# Designing a minibinder against a Dibbivirus tail assembly chaperone

The starting design was a helical, 75-residue minibinder that sat against a tail assembly chaperone from Dibbivirus.

Target sequence: MNLHTFVIGEGETEKEYQMIQLDAFKANMYLLKLKGKIGKALSGGLDSEASNLMSLIDEKTIEEIIFPLMRDCALTCTSDKTKLDGKEGMNKIFTAETLDDFYLVAWEVVKFNFGPFISKMAKNLFGLELTEVSRLMKEKMKEVGKSGFATISTQNTGSGVQ

Starting design: MGKLTKEQAERIANSIVNFLVYFADKLDTAEELAKNPKVIFVRKLVSLVLGIPEEELKEEFKEFFEEYKKNKAKQ

Modelled complex:
Amino acid sequence: MNLHTFVIGEGETEKEYQMIQLDAFKANMYLLKLKGKIGKALSGGLDSEASNLMSLIDEKTIEEIIFPLMRDCALTCTSDKTKLDGKEGMNKIFTAETLDDFYLVAWEVVKFNFGPFISKMAKNLFGLELTEVSRLMKEKMKEVGKSGFATISTQNTGSGVQ
Amino acid sequence: MGKLTKEQAERIANSIVNFLVYFADKLDTAEELAKNPKVIFVRKLVSLVLGIPEEELKEEFKEFFEEYKKNKAKQ
Repeated sequence: MNLHTFVIGEGETEKEYQMIQLDAFKANMYLLKLKGKIGKALSGGLDSEASNLMSLIDEKTIEEIIFPLMRDCALTCTSDKTKLDGKEGMNKIFTAETLDDFYLVAWEVVKFNFGPFISKMAKNLFGLELTEVSRLMKEKMKEVGKSGFATISTQNTGSGVQ
Repeated sequence: MGKLTKEQAERIANSIVNFLVYFADKLDTAEELAKNPKVIFVRKLVSLVLGIPEEELKEEFKEFFEEYKKNKAKQ
């Protein structure tokens, strides 16, 4: 089994964690779920502009994917001798003061199990259009930053009305 | 399967920018943005998916935040 140890937090909130890499069958199951979530979050679905990257870390994703993934990786906060295999362990470790650390722990879990595959999947799924997305992202960041408005909407793009 | 339309590419770009605006409206400094765990999670994911070095994205997000806050304050 491949054991991974990492540290999250600073100073007094610093905690050590350990996990075991998923077996291939469980990894494939979670990968399919993540592929769907990442695709929807990035594209907003074909019929919606309201997509929000926050959906990757919403309650449903946490309950349906992240918590089971942490359990199946045998994630443990070793500094507190606490298994993160259910809400009891999660609530003990991630209090109101340290809840944001949950997202960093979740990233380490996802990266350790799927990092190279997510990169490869993105290239295969989007191909050369990733450069165009990057260009459009930078262009829109300049437009929105310069305007100071929360949303830039082009009324004549993607609407189907000409 | 694997090609993006212009509309899909624009929607992905908009999703990333809308995410940044959400936090730019809630946070006061670029340092707070860079240290925010949710922003860090999304920055790392965007870096991985789009193939942009994370340090480049960090700088792009900082430049956006500073420009957005400056111009919003002028309204």

Binder helix 1 lay across target Leu42, Leu53, Met137 and Lys140. Helix 3 met the target surface around Ile57, Tyr103 and Trp107, while helix 4 ran alongside target Met141, Val144 and Gly145. The interface was largely hydrophobic, with salt bridges to target Lys138 and Lys140.

All structures and outcomes here were computed, not measured. Each candidate added a mutation to the current lead, the best design up to that point.

## Val49→Ile

With Val49→Ile, predicted binding held steady against the starting design. In helix 3, valine had rested against target Leu42 and Ala122. The larger isoleucine only grazed target Ile38, Ile118, Ala122 and Leu130, so its extra carbon apparently bought no better fit. It was not kept.

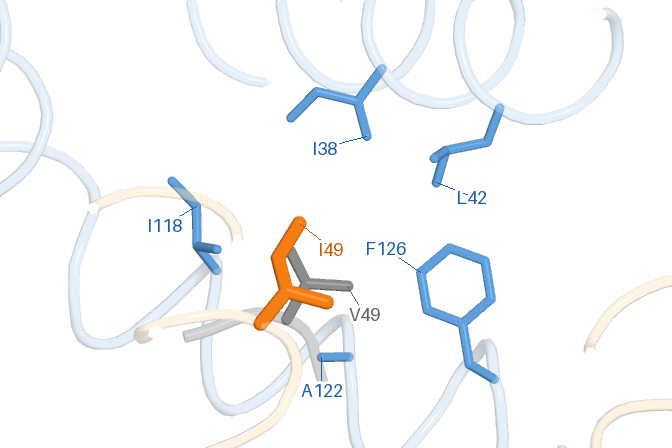
Val49→Ile near target Leu42, Ile118 and Ala122, with the old side chain gray, the new one orange and target residues blue. Only one of the repeated predictions is pictured each time, with dashes for its possible hydrogen bonds; a bond that most other predictions lack is treated as absent in the text.

## Gly2→Ser

For the binder carrying Gly2→Ser, modelled association was on par with the current lead. This loop glycine had brushed target Leu125, whereas serine hydrogen-bonded to target Glu129. A bond near a chain end may gain little over bonding to water. Glycine stayed.

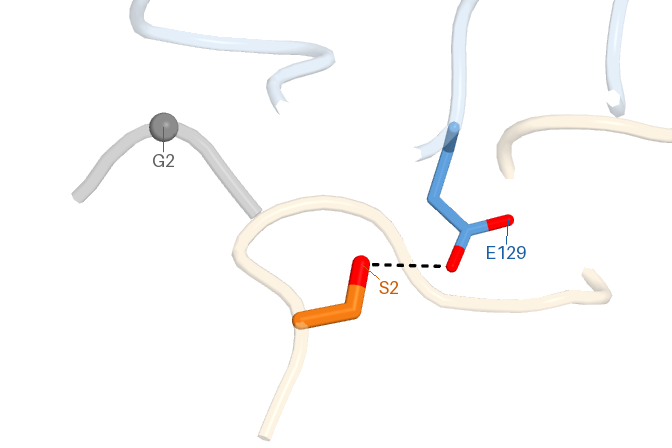
Gly2→Ser beside target Glu129, with the old binder overlaid on the new pose.

## Phe41→Gly

In the Phe41→Gly variant, predicted binding was weaker than in the current lead. The ring had reached from helix 3 to target Ile57, Ala106 and Trp107, while glycine made no lasting contact. Losing that hydrophobic surface probably explained the decline, and phenylalanine was retained.

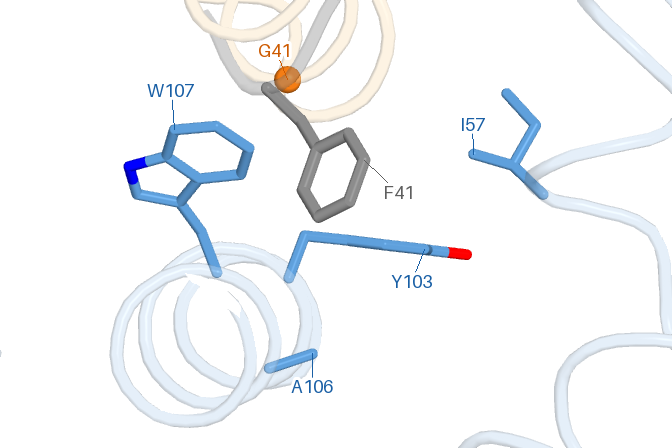
Phe41→Gly with target Ile57, Tyr103, Ala106 and Trp107.

## Ala9→Ile

The Ala9→Ile variant was expected to bind more tightly than the current lead. Alanine, in helix 1, had scarcely reached target Val133 and Leu136. Isoleucine settled against target Val133, Glu129 and Glu132, plausibly filling spare room, since even glutamate offers a nonpolar stem. This candidate became the lead.

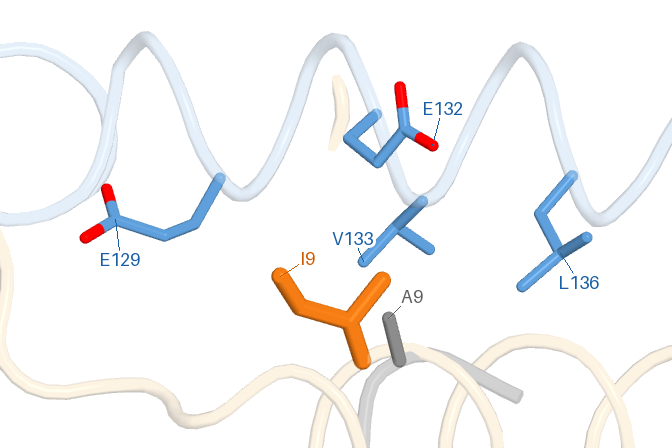
Ala9→Ile with target Glu129, Glu132, Val133 and Leu136.

## Glu67→Gln

The Glu67→Gln variant was predicted to show binding comparable to the current lead. Both side chains lay against target Gly145 from helix 4, suggesting that the negative charge mattered little there. The mutation was set aside.

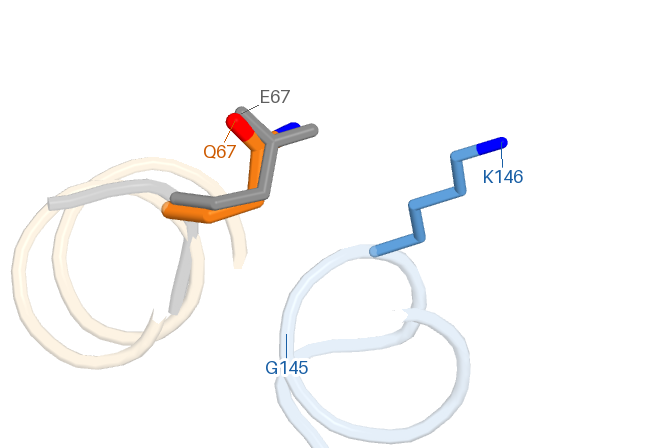
Glu67→Gln beside target Gly145 and Lys146.

## Ser15→Gln

With Ser15→Gln, computed binding stayed level with the current lead. Serine, in helix 1, had skimmed target Ala41, Leu42, Ser51 and Leu53. Glutamine hydrogen-bonded to target Ser51 and the Asn52 backbone, and leaned on Asn52 and Leu53. The cost of stripping water from polar groups may have cancelled the gain, and serine stayed.

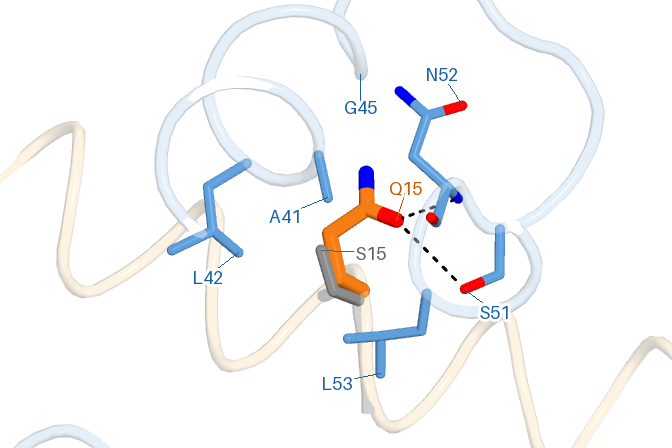
Ser15→Gln near target Ser51, Asn52 and Leu53.

## Val17→Phe

For the binder carrying Val17→Phe, predicted association was strongly disfavored relative to the current lead. Valine, in helix 1, had fitted against target Lys140 and Val144. Phenylalanine also reached target Met137 and Met141, but the binder shifted, and its Ile9 lost target Glu129 and Glu132. The ring was probably too bulky, and it was rejected.

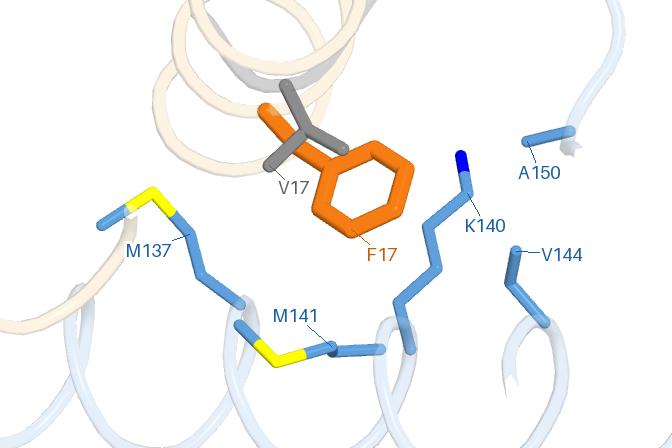
Val17→Phe among target Met137, Lys140, Met141 and Val144.

## Val42→Ile

In the Val42→Ile variant, modelled binding was stronger than in the current lead. There, this helix 3 valine had made only glancing contact with target Leu53, whereas isoleucine sat firmly against it. One more carbon apparently closed a hydrophobic gap. The new lead carried Ala9→Ile + Val42→Ile.

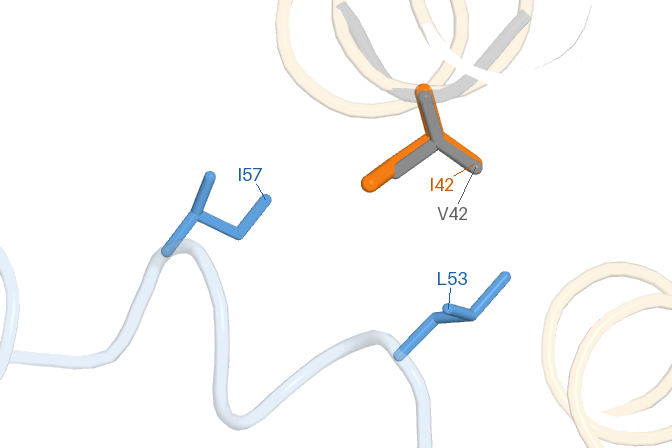
Val42→Ile beside target Leu53 and Ile57.

## Arg11→Gln

The Arg11→Gln variant was expected to bind about as well as the current lead. Arginine had hydrogen-bonded from helix 1 to the backbone of target Gly44, while glutamine only brushed target Leu42 and Ser43. That bond seemed dispensable, but with nothing gained, arginine remained.

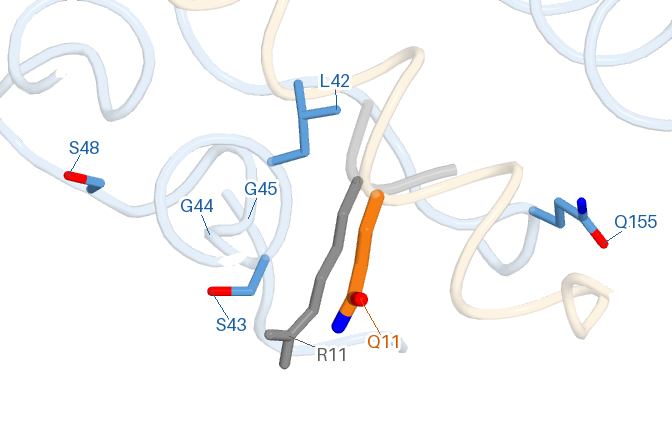
Arg11→Gln near target Leu42, Ser43 and Gly44.

## Phe41→Ile

The Phe41→Ile variant was predicted to show weaker binding than the current lead. Isoleucine kept target Trp107 but exchanged the ring's contacts with Ile57 and Ala106 for Tyr103 and Leu104. Binder Ile40 also lost target Leu104. Together with the glycine result, this suggested that the site needed the ring's reach and shape as well as its hydrophobicity. Phenylalanine stayed.

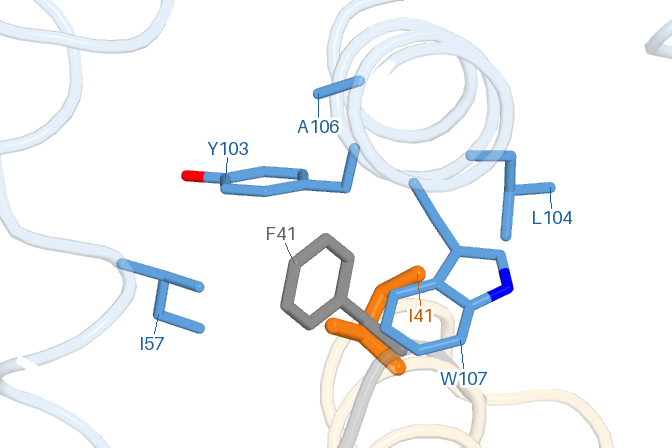
Phe41→Ile with target Ile57, Tyr103, Leu104, Ala106 and Trp107.

## Ile16→Trp

With Ile16→Trp, predicted binding deteriorated relative to the current lead. Tryptophan kept this helix 1 position's contacts with target Leu53 and Met137 and added Met141. However, binder Phe61 lost that same methionine, so the large ring may have crowded existing packing. It was dropped.

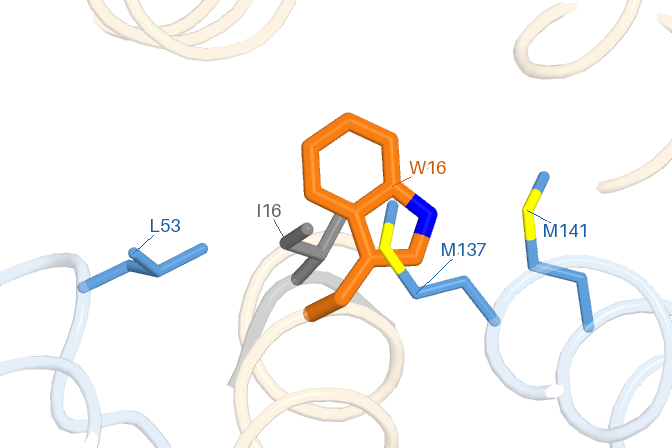
Ile16→Trp with target Leu53, Met137 and Met141.

## Ile40→Met

For the binder carrying Ile40→Met, computed association matched the current lead. Both residues rested on target Leu104 from helix 3, so a branched and a flexible hydrophobic side chain seemed to serve equally. The lead was unchanged.

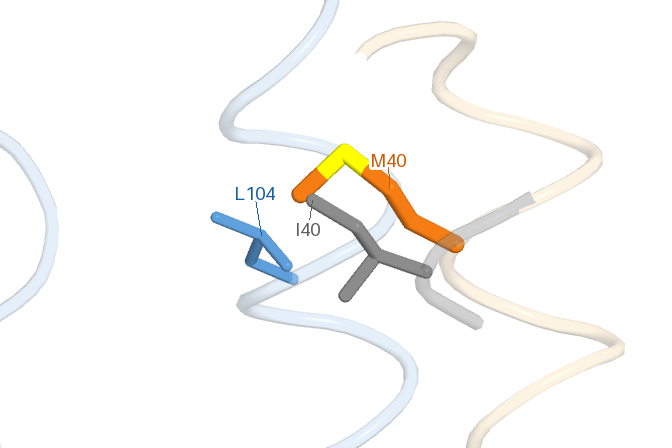
Ile40→Met beside target Leu104.

## Leu45→Asp

In the Leu45→Asp variant, predicted binding was far weaker than in the current lead. Leucine, in helix 3, had lain against target Trp107. Aspartate still touched that residue, hydrogen-bonded to it and formed a salt bridge with target Lys111. Yet the binder shifted, and its Ile12 and Phe19 lost target Leu42 and Leu53, respectively. Placing a charge in hydrophobic surroundings probably cost more than the new bonds repaid. Leucine was kept.

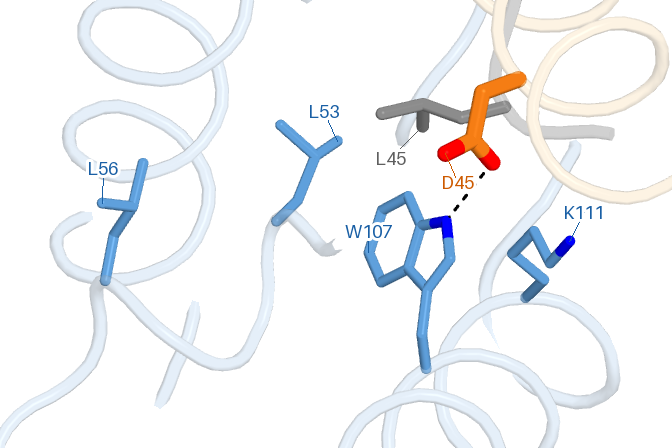
Leu45→Asp with target Leu53, Leu56, Trp107 and Lys111.

## Pro37→Gly

The Pro37→Gly variant was expected to bind more tightly than the current lead. Proline, in helix 3, had pressed against target Asp100 and Tyr103. Glycine made a backbone hydrogen bond to Asp100, and binder Phe41 gained contact with target Tyr103. Proline lacks a backbone NH, so replacing it plausibly supplied a donor while making room for Phe41. This mutation joined the lead.

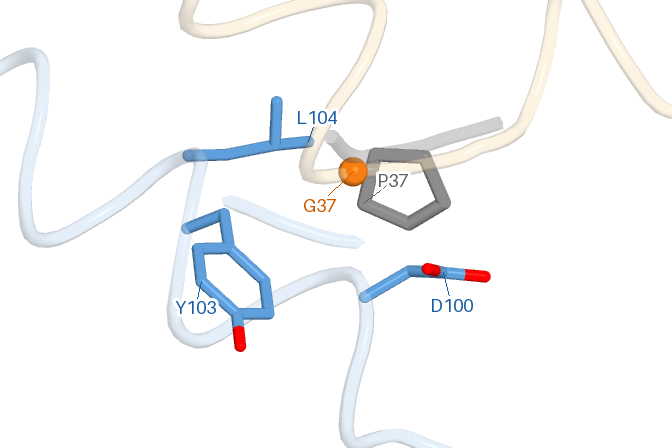
Pro37→Gly near target Asp100, Tyr103 and Leu104.

## Glu67→Leu

The Glu67→Leu variant was predicted to show binding on par with the current lead. Leucine kept glutamate's contact with target Gly145 and added Lys146. As with glutamine, side-chain chemistry seemed to matter little here, and glutamate remained.

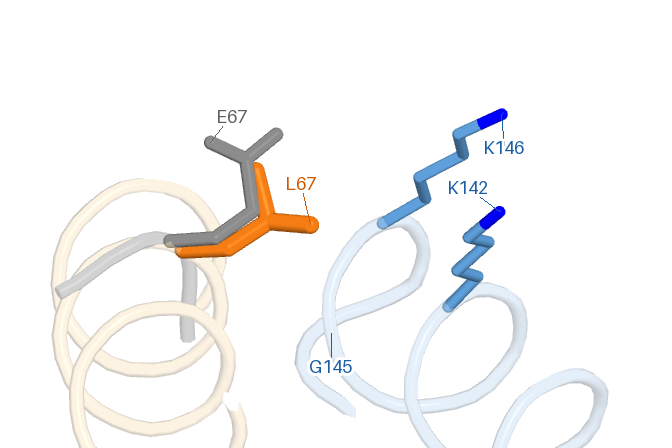
Glu67→Leu near target Lys142, Gly145 and Lys146.

## Phe64→His

With Phe64→His, modelled binding fell far below the current lead. Phenylalanine, in helix 4, had covered target Met141, Val144 and Gly145. Histidine kept Met141 and touched Lys138 but lost Val144 and Gly145. The smaller, more polar ring probably suited this nonpolar patch poorly, and it was discarded.

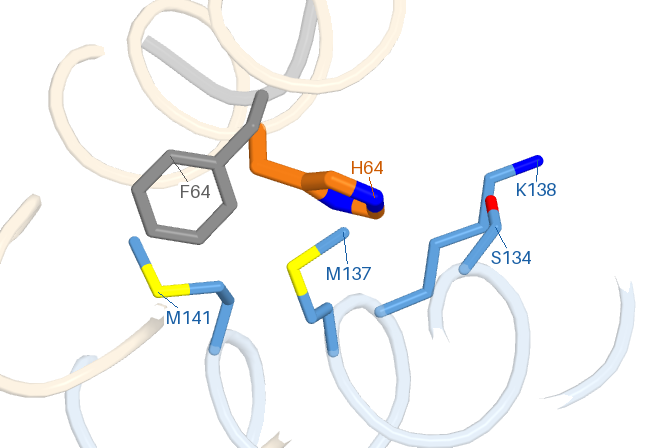
Phe64→His near target Lys138 and Met141, with the old binder overlaid on the new pose.

## The final design

The best design carried Ala9→Ile + Val42→Ile + Pro37→Gly. It was predicted to bind far better than the starting design, with a confidently modelled interface.

Final sequence: MGKLTKEQIERIANSIVNFLVYFADKLDTAEELAKNGKVIFIRKLVSLVLGIPEEELKEEFKEFFEEYKKNKAKQ

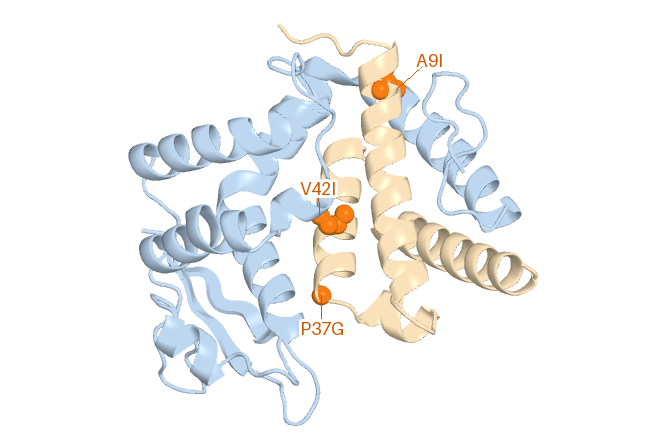
The final complex, with the target pale blue, the binder pale orange and side chains that differ from the start shown as orange spheres.

## What this target wants from a binder

The predictions favored hydrophobic side chains sized to their sites. Binder Phe41 and Leu45 against target Trp107, and binder Phe64 against target Met141 and Val144, appeared to carry the interface. Modest enlargement to isoleucine helped at binder position 9, facing target Val133, and at position 42, facing target Leu53. At position 37, the models preferred glycine, whose backbone could bond to target Asp100.

The predictions disfavored large rings at binder positions 16 and 17, where isoleucine and valine sufficed. They also argued against shrinking Phe41, putting a negative charge at position 45 or using a polar ring at position 64. Binder positions 2, 11, 15, 40, 49 and 67 tolerated the substitutions tried without benefit. Throughout, added contacts alone were a poor guide to predicted binding, and the most costly mutations also disrupted existing hydrophobic packing.